Our target was the glycine cleavage system H protein: MAEKEKLYFTNEHEWIEVISEDYVRIGISDYAVEQLGDVVFVELPAVNDTMKKEEGFATVESVKSSSDIYGPVEGTIVKVNDSLEDEPEKLNDAPFSAGWIVEVQVSGQLNTEEWMDAKTYDEFVSE

We started from this nanobody, numbered sequentially along its chain: EVQLVESGGGLVQAGGSLRLFCAASGFTVSKAGIAWLRQAPGKRREWVADIYPNGVTYYADSVKDRFTISRDNAKNTVSLQMNSLKPEDTAIYFCARIRPSALGRDRNNDEAYDYWGQGTQVTVSS

This is the structural model for those sequences.
Amino acid sequence: MAEKEKLYFTNEHEWIEVISEDYVRIGISDYAVEQLGDVVFVELPAVNDTMKKEEGFATVESVKSSSDIYGPVEGTIVKVNDSLEDEPEKLNDAPFSAGWIVEVQVSGQLNTEEWMDAKTYDEFVSE
Amino acid sequence: EVQLVESGGGLVQAGGSLRLFCAASGFTVSKAGIAWLRQAPGKRREWVADIYPNGVTYYADSVKDRFTISRDNAKNTVSLQMNSLKPEDTAIYFCARIRPSALGRDRNNDEAYDYWGQGTQVTVSS
Repeated sequence: MAEKEKLYFTNEHEWIEVISEDYVRIGISDYAVEQLGDVVFVELPAVNDTMKKEEGFATVESVKSSSDIYGPVEGTIVKVNDSLEDEPEKLNDAPFSAGWIVEVQVSGQLNTEEWMDAKTYDEFVSE
Repeated sequence: EVQLVESGGGLVQAGGSLRLFCAASGFTVSKAGIAWLRQAPGKRREWVADIYPNGVTYYADSVKDRFTISRDNAKNTVSLQMNSLKPEDTAIYFCARIRPSALGRDRNNDEAYDYWGQGTQVTVSS
């Protein structure tokens, strides 16, 4: 899809949508959700929390396991998908749309070269 | 069938350098995460370095700035350049393919890897 073609991915299965030079939306991929199974709880951050690269900012708990979600950028969390508190299954049902987790005002410059594009990511998880 | 074969190990004096190679067959190395691990006598296997398809690399603190992992896509190999070697670097060195489902924080867990080479011995004399 054109939507996925615009996304970047980390090796920890976060996706990043670059909305502008200093503004991103973040979630977890369909592959990540498949490995987790049915999501039962999401521990969300608060608006105005600081995101630091490679530090956990949220936690996803499924029937099988629990996993932290790690920050791909430095910045300030300006939006949180509060609906995940009541409807965590949105991660299972629509990981790239309704299952978004946070939006971040990025501090400094984005470096998209440290992430995989959608094609590279698909090859990574399929082999 | 997937295979990983290490080479380049040997005996080297402290302060010296050595380059290890990992030849991959049965898969394309540039589409996978590949790691080097090592196991000293009587110790647990520990993670050393890894490289991912986008070329991003990570290093254990104990080898940072001394070791360099790199990839040659044309030869389907990954290498580990080891500089400023110390006696505590003495170990059997393994290359391994990282499971896509493995989290990077679990690098020391053998379950993070789906295929292993048989290892190559590195001995650093004082």

All the structures and binding effects here, however plausible, were computed rather than measured.

The first step combined P100F, L103K and R105Y, and the variant was predicted to bind far more weakly than the start. In the binder's CDR3 loop, Pro100 had rested against the target's Tyr31 and Val125 while its backbone hydrogen-bonded to target His13, and Arg105 had formed a salt bridge with target Glu12. The variant could not be placed reliably, so the start remained our working design.

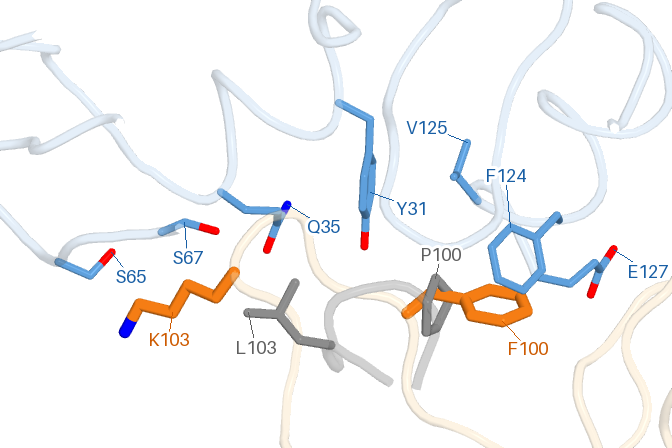
P100F and L103K, overlaid on the earlier pose near target Tyr31, Ser67 and Val125, with old side chains gray, new ones orange and target residues blue. In every panel, a dashed line is a polar contact in that particular model; the text goes by what most predictions agree on, which may be fewer bonds.

Following G104R, predicted binding was enhanced. Glycine had offered only a backbone hydrogen bond to target Glu12. Arginine kept that bond, lay against Glu12 and reached target Glu54 with a salt bridge. A long, positive side chain apparently suited this acidic patch, even though binder Tyr58 lost its hydrogen bond to target Asn11 and binder Arg105 lost its salt bridge. This became the working design.

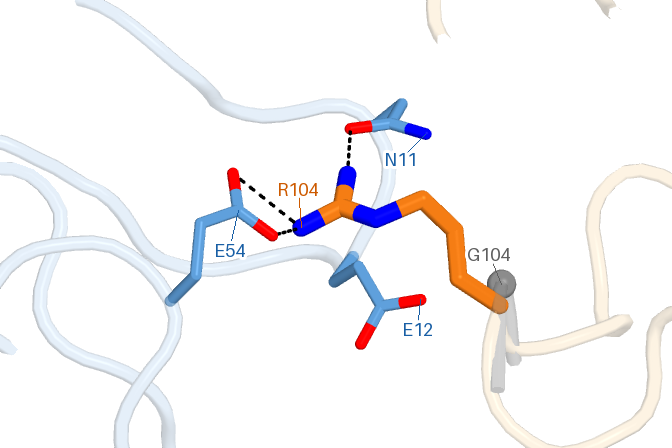
G104R beside target Asn11, Glu12 and Glu54.

Next, K31V, D106L and N109L together were predicted to impair binding severely. Valine touched target Glu123, as lysine had, and binder positions 106 and 109 made no lasting contact before or after. The contacts did not explain the loss, and we kept none of these mutations.

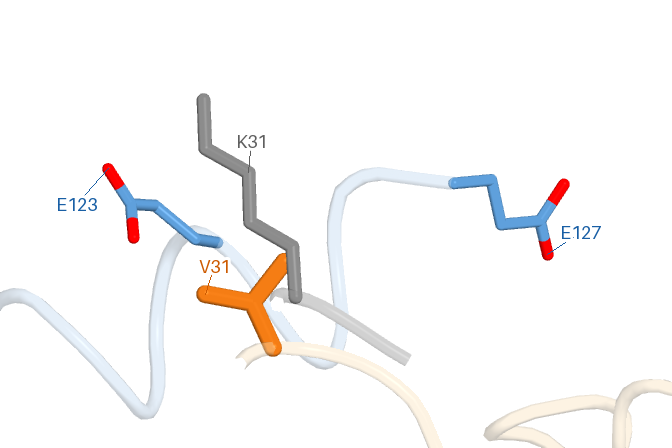
K31V beside target Glu123 and Glu127.

The F27L, L103I and R104M variant was expected to bind more weakly than the working design. Methionine only grazed target Glu12, giving up arginine's backbone hydrogen bond and salt bridge. Meanwhile, binder position 103 shifted from target Glu12 to Gln35, and position 27 lost a faint contact with target Glu127. The missing charge was a plausible cause, though this step did not isolate it.

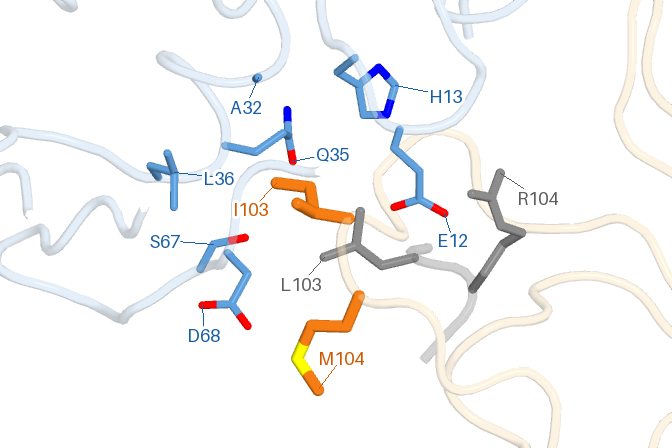
L103I and R104M near target Glu12, His13 and Gln35.

Following P53V, V56R and P100K, modelled binding was sharply reduced. In the binder's CDR2, Pro53 had sat against target Met116 and Phe124, and Val56 against target Glu114. No dependable complex emerged, but replacing two rigid prolines that both lay on nonpolar surfaces may have spoiled the fit.

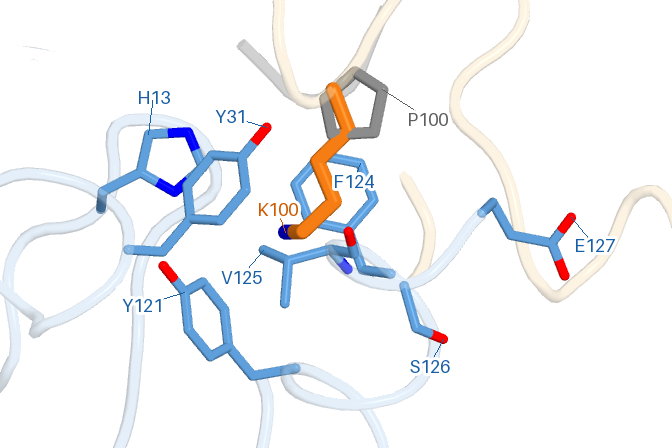
P100K, overlaid on the earlier pose near target His13, Tyr31 and Val125.

R104G, D106L and N109L greatly weakened predicted binding as well, and left the binder's placement uncertain. Notice that undoing Arg104 made this simply the starting sequence plus two leucines. Since the start had a defined interface, I would infer that the binder's Asp106, Asn109 or both mattered indirectly, perhaps by shaping CDR3.

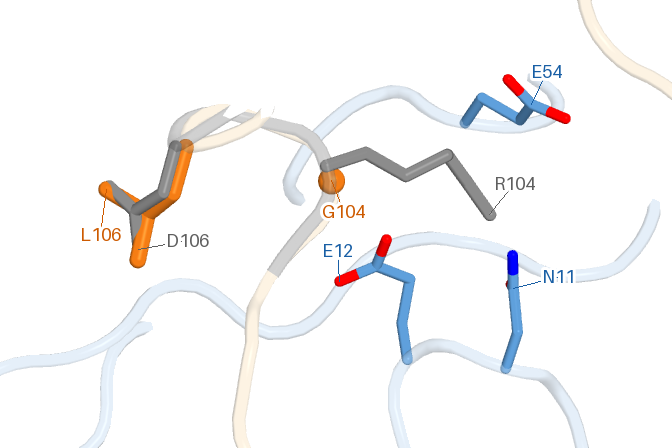
R104G and D106L, with target Asn11, Glu12 and Glu54.

The variant carrying A32V, P53I and R104F was predicted to bind far more weakly. Binder Ala32 had just brushed target Phe124, beside binder Pro53, so larger, branched residues could have crowded that spot. Phenylalanine also had no charge to offer target Glu54. Without a trustworthy structure, these remained guesses.

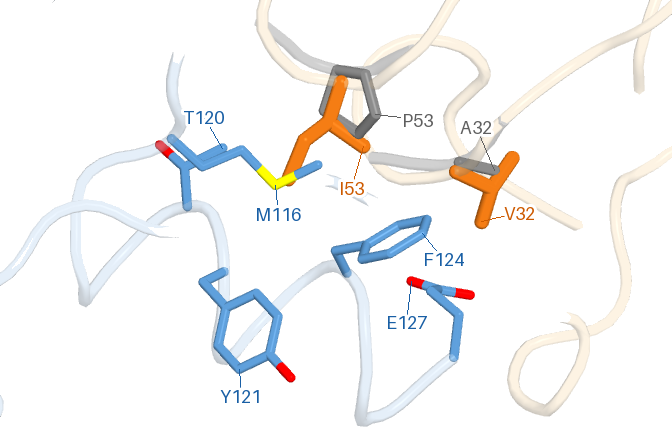
P53I and A32V, overlaid on the earlier pose near target Met116 and Phe124.

After K31G, Y52N and V56A, computed binding fell steeply, and no convincing arrangement was found. Each mutation shortened a side chain that had touched the target. Binder Tyr52, in particular, had hydrogen-bonded to target Asn11 and leaned on target Phe124, and asparagine presumably lacked the reach to do both.

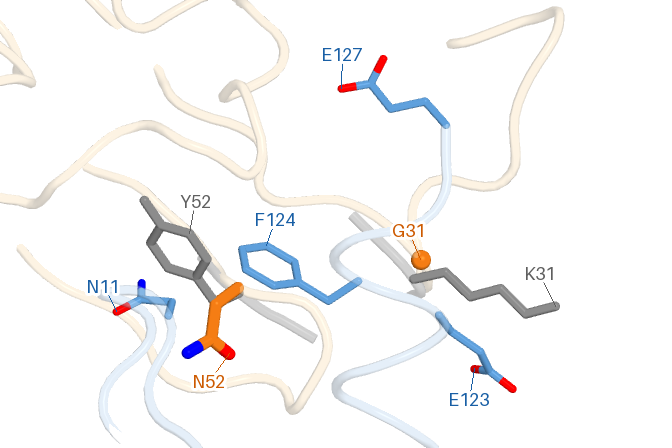
Y52N and K31G, with target Asn11, Glu123 and Phe124.

L103F, R104G and N108G were predicted to impair binding. Where leucine had touched target Glu12, phenylalanine spread across the target's His13, Ala32, Leu36 and Ser67, while binder position 108 stayed out of contact. Gly104 kept the binder's backbone bond to Glu12 but could form no salt bridge. The added packing apparently did not make up for what was lost.

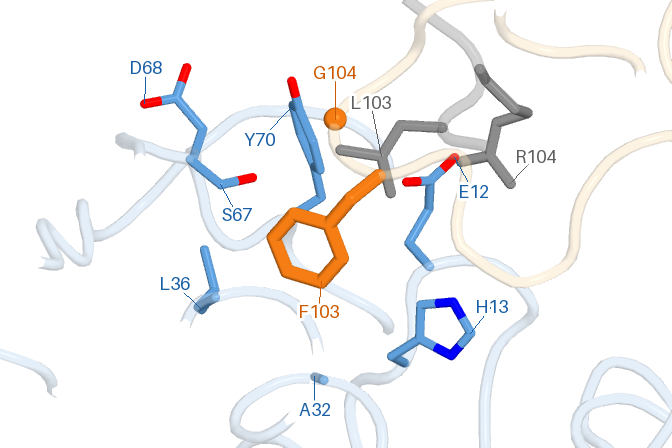
L103F and R104G near target Glu12, His13, Leu36 and Ser67.

The L103G variant was expected to bind on par with the working design. Removing the leucine left only a glancing contact with target Glu12, which suggested that this side chain had contributed little. We stayed with the G104R design.

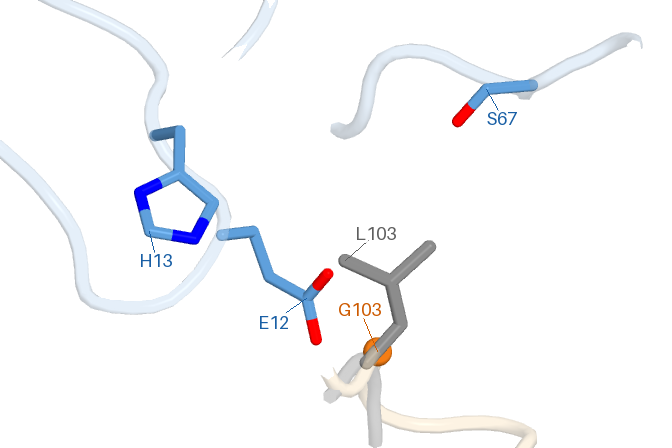
L103G near target Glu12, His13 and Ser67.

Following N54S, V56L and P100D, predicted binding was greatly reduced, with no reliable complex to inspect. Binder Asn54 had hydrogen-bonded to the backbone of target Glu114 and touched the neighbouring Trp115 and Met116. Serine may have been too short for that job, and aspartate at binder position 100 would have brought negative charge to a largely nonpolar spot on an acidic target.

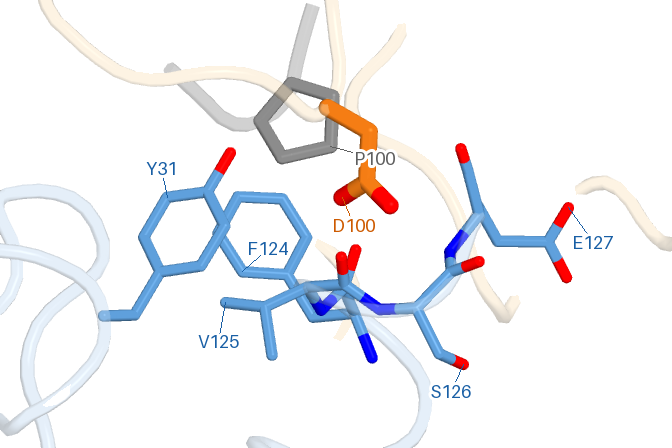
P100D, overlaid on the earlier pose near target Tyr31, Val125 and Glu127.

P53I alone was expected to impair binding severely. This single mutation was enough to leave the binder without a credible position. Proline's compact ring, or the turn it imposed on CDR2, seemed important against target Met116 and Phe124, which could also help explain both earlier steps that replaced it.

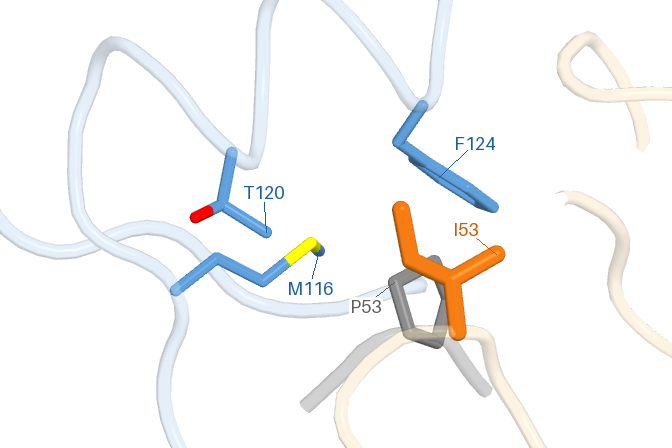
P53I, with target Met116, Thr120 and Phe124.

The N54Q, L103G and R105S variant was predicted to bind more strongly, and became the working design. Glutamine, one methylene longer than asparagine, kept the bond to the backbone of target Glu114 and added one to target Asn11. The other two mutations gave up modest contacts, while binder Arg104 gained a hydrogen bond to the backbone of target Glu54 and packing against target Tyr70. A closer fit for that arginine may have helped, but no single mutation could claim the credit.

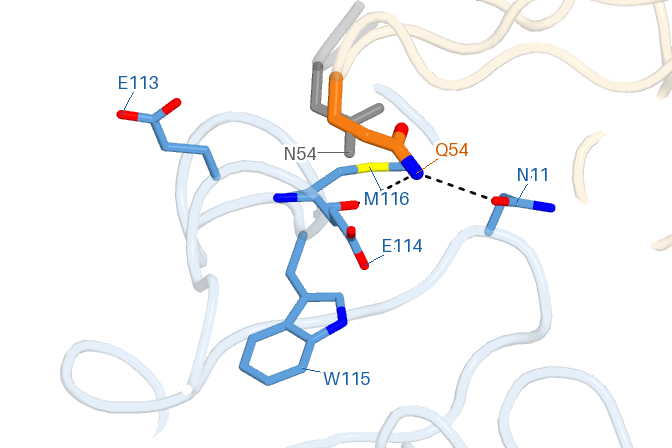
N54Q among target Asn11, Glu114, Trp115 and Met116.

Following Q54K, modelled binding was essentially unaltered. Lysine preserved the packing along target Glu114, Trp115 and Met116 but lost glutamine's hydrogen bonds, while binder Lys31 gained a salt bridge to target Glu123. Perhaps these changes cancelled, or perhaps packing mattered most here. We kept Gln54.

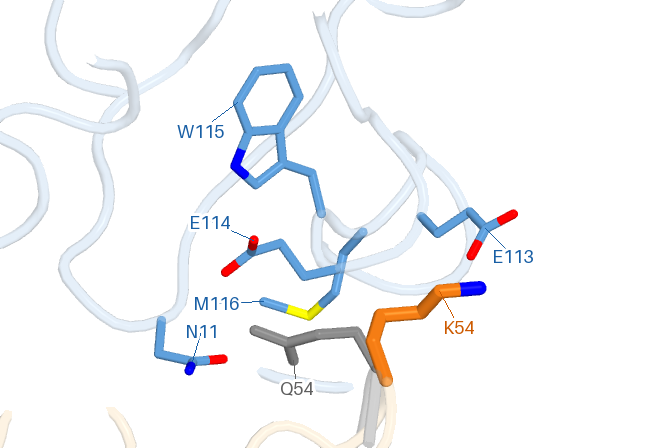
Q54K among target Asn11, Glu114, Trp115 and Met116.

K31V, G55N and S105R were predicted to improve binding, and all three entered the working design. The restored Arg105 formed a salt bridge with target Asp68, where serine had made no stable contact. Binder Val31 still touched target Glu123, and binder Asn55, like the glycine before it, had no steady partner. The binder's Gln54 traded its hydrogen bonds for one to the backbone of target Glu113. The new charge pair was an attractive explanation, though untested alone. Since K31V was tolerated here, the third step's loss pointed more toward the two leucines.

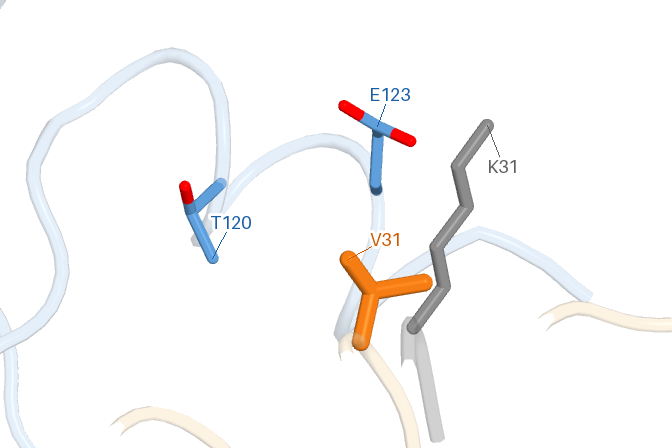
K31V near target Thr120 and Glu123.

The Y52V variant was expected to bind more weakly than this new working design. Valine still touched target Asn11 but no longer reached target Phe124. Binder Arg104 also lost its salt bridges to target Glu12 and Glu54 and its bond to the Glu54 backbone, so the aromatic ring seemed to support contacts beyond its own.

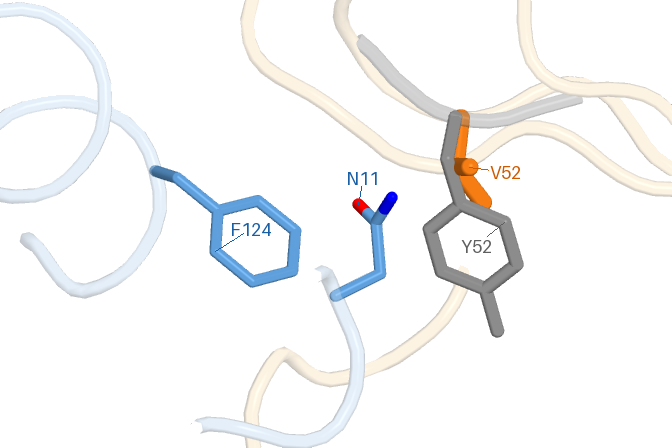
Y52V beside target Asn11 and Phe124.

Following Y58F, P100G and S101R, predicted binding dropped sharply. Without its hydroxyl, binder residue 58 still lay against target Glu54 but lost its hydrogen bonds to that residue and to Asn11. The binder's Pro100 and Ser101 had made backbone hydrogen bonds to target His13 and Tyr31, respectively, and their replacements only skimmed those residues. Flexible glycine may have loosened the loop, although any of the three mutations could have contributed.

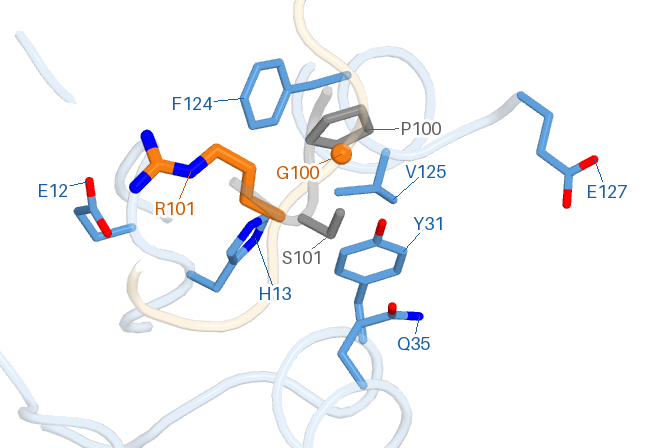
P100G and S101R near target His13, Tyr31, Gln35 and Val125.

The best design overall therefore came from the fifteenth step. It carried K31V, N54Q, G55N, L103G and G104R, had a confidently modelled interface, and was predicted to bind far better than the start.

Its sequence was: EVQLVESGGGLVQAGGSLRLFCAASGFTVSVAGIAWLRQAPGKRREWVADIYPQNVTYYADSVKDRFTISRDNAKNTVSLQMNSLKPEDTAIYFCARIRPSAGRRDRNNDEAYDYWGQGTQVTVSS

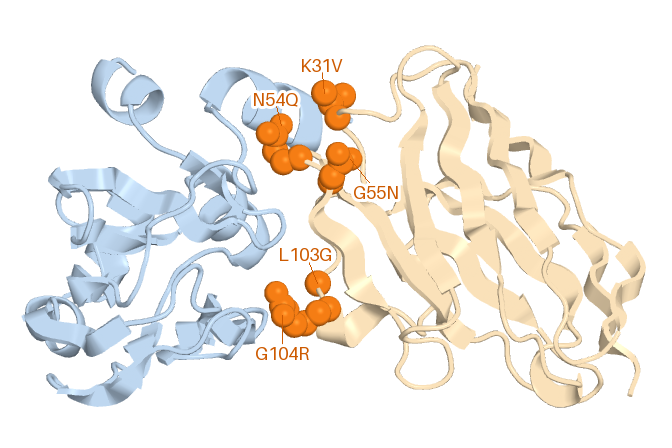
The whole final complex, with the target pale blue, the binder pale orange and side chains that differ from the start as orange spheres.

So what did this target want? The predictions favored positive charge placed where it could reach acidic partners: binder Arg104 against target Glu12 and Glu54 and, less certainly, binder Arg105 against target Asp68. They favored a compact proline at binder position 53 on target Met116 and Phe124, with the aromatic Tyr52 beside it. They also favored keeping the binder's Pro100 and Ser101 against target His13 and Tyr31, its Val56 on target Glu114 and its Tyr58 hydroxyl near target Asn11 and Glu54, although those positions were only changed in combinations. Binder position 54 accepted either glutamine or lysine along target Glu114 to Met116, and position 103 needed no side chain at all.

The predictions argued against replacing either proline, shrinking Tyr52 or removing the charge of Arg104. They also disfavored putting leucines at both 106 and 109 in the binder, even though neither position made steady contact with the target.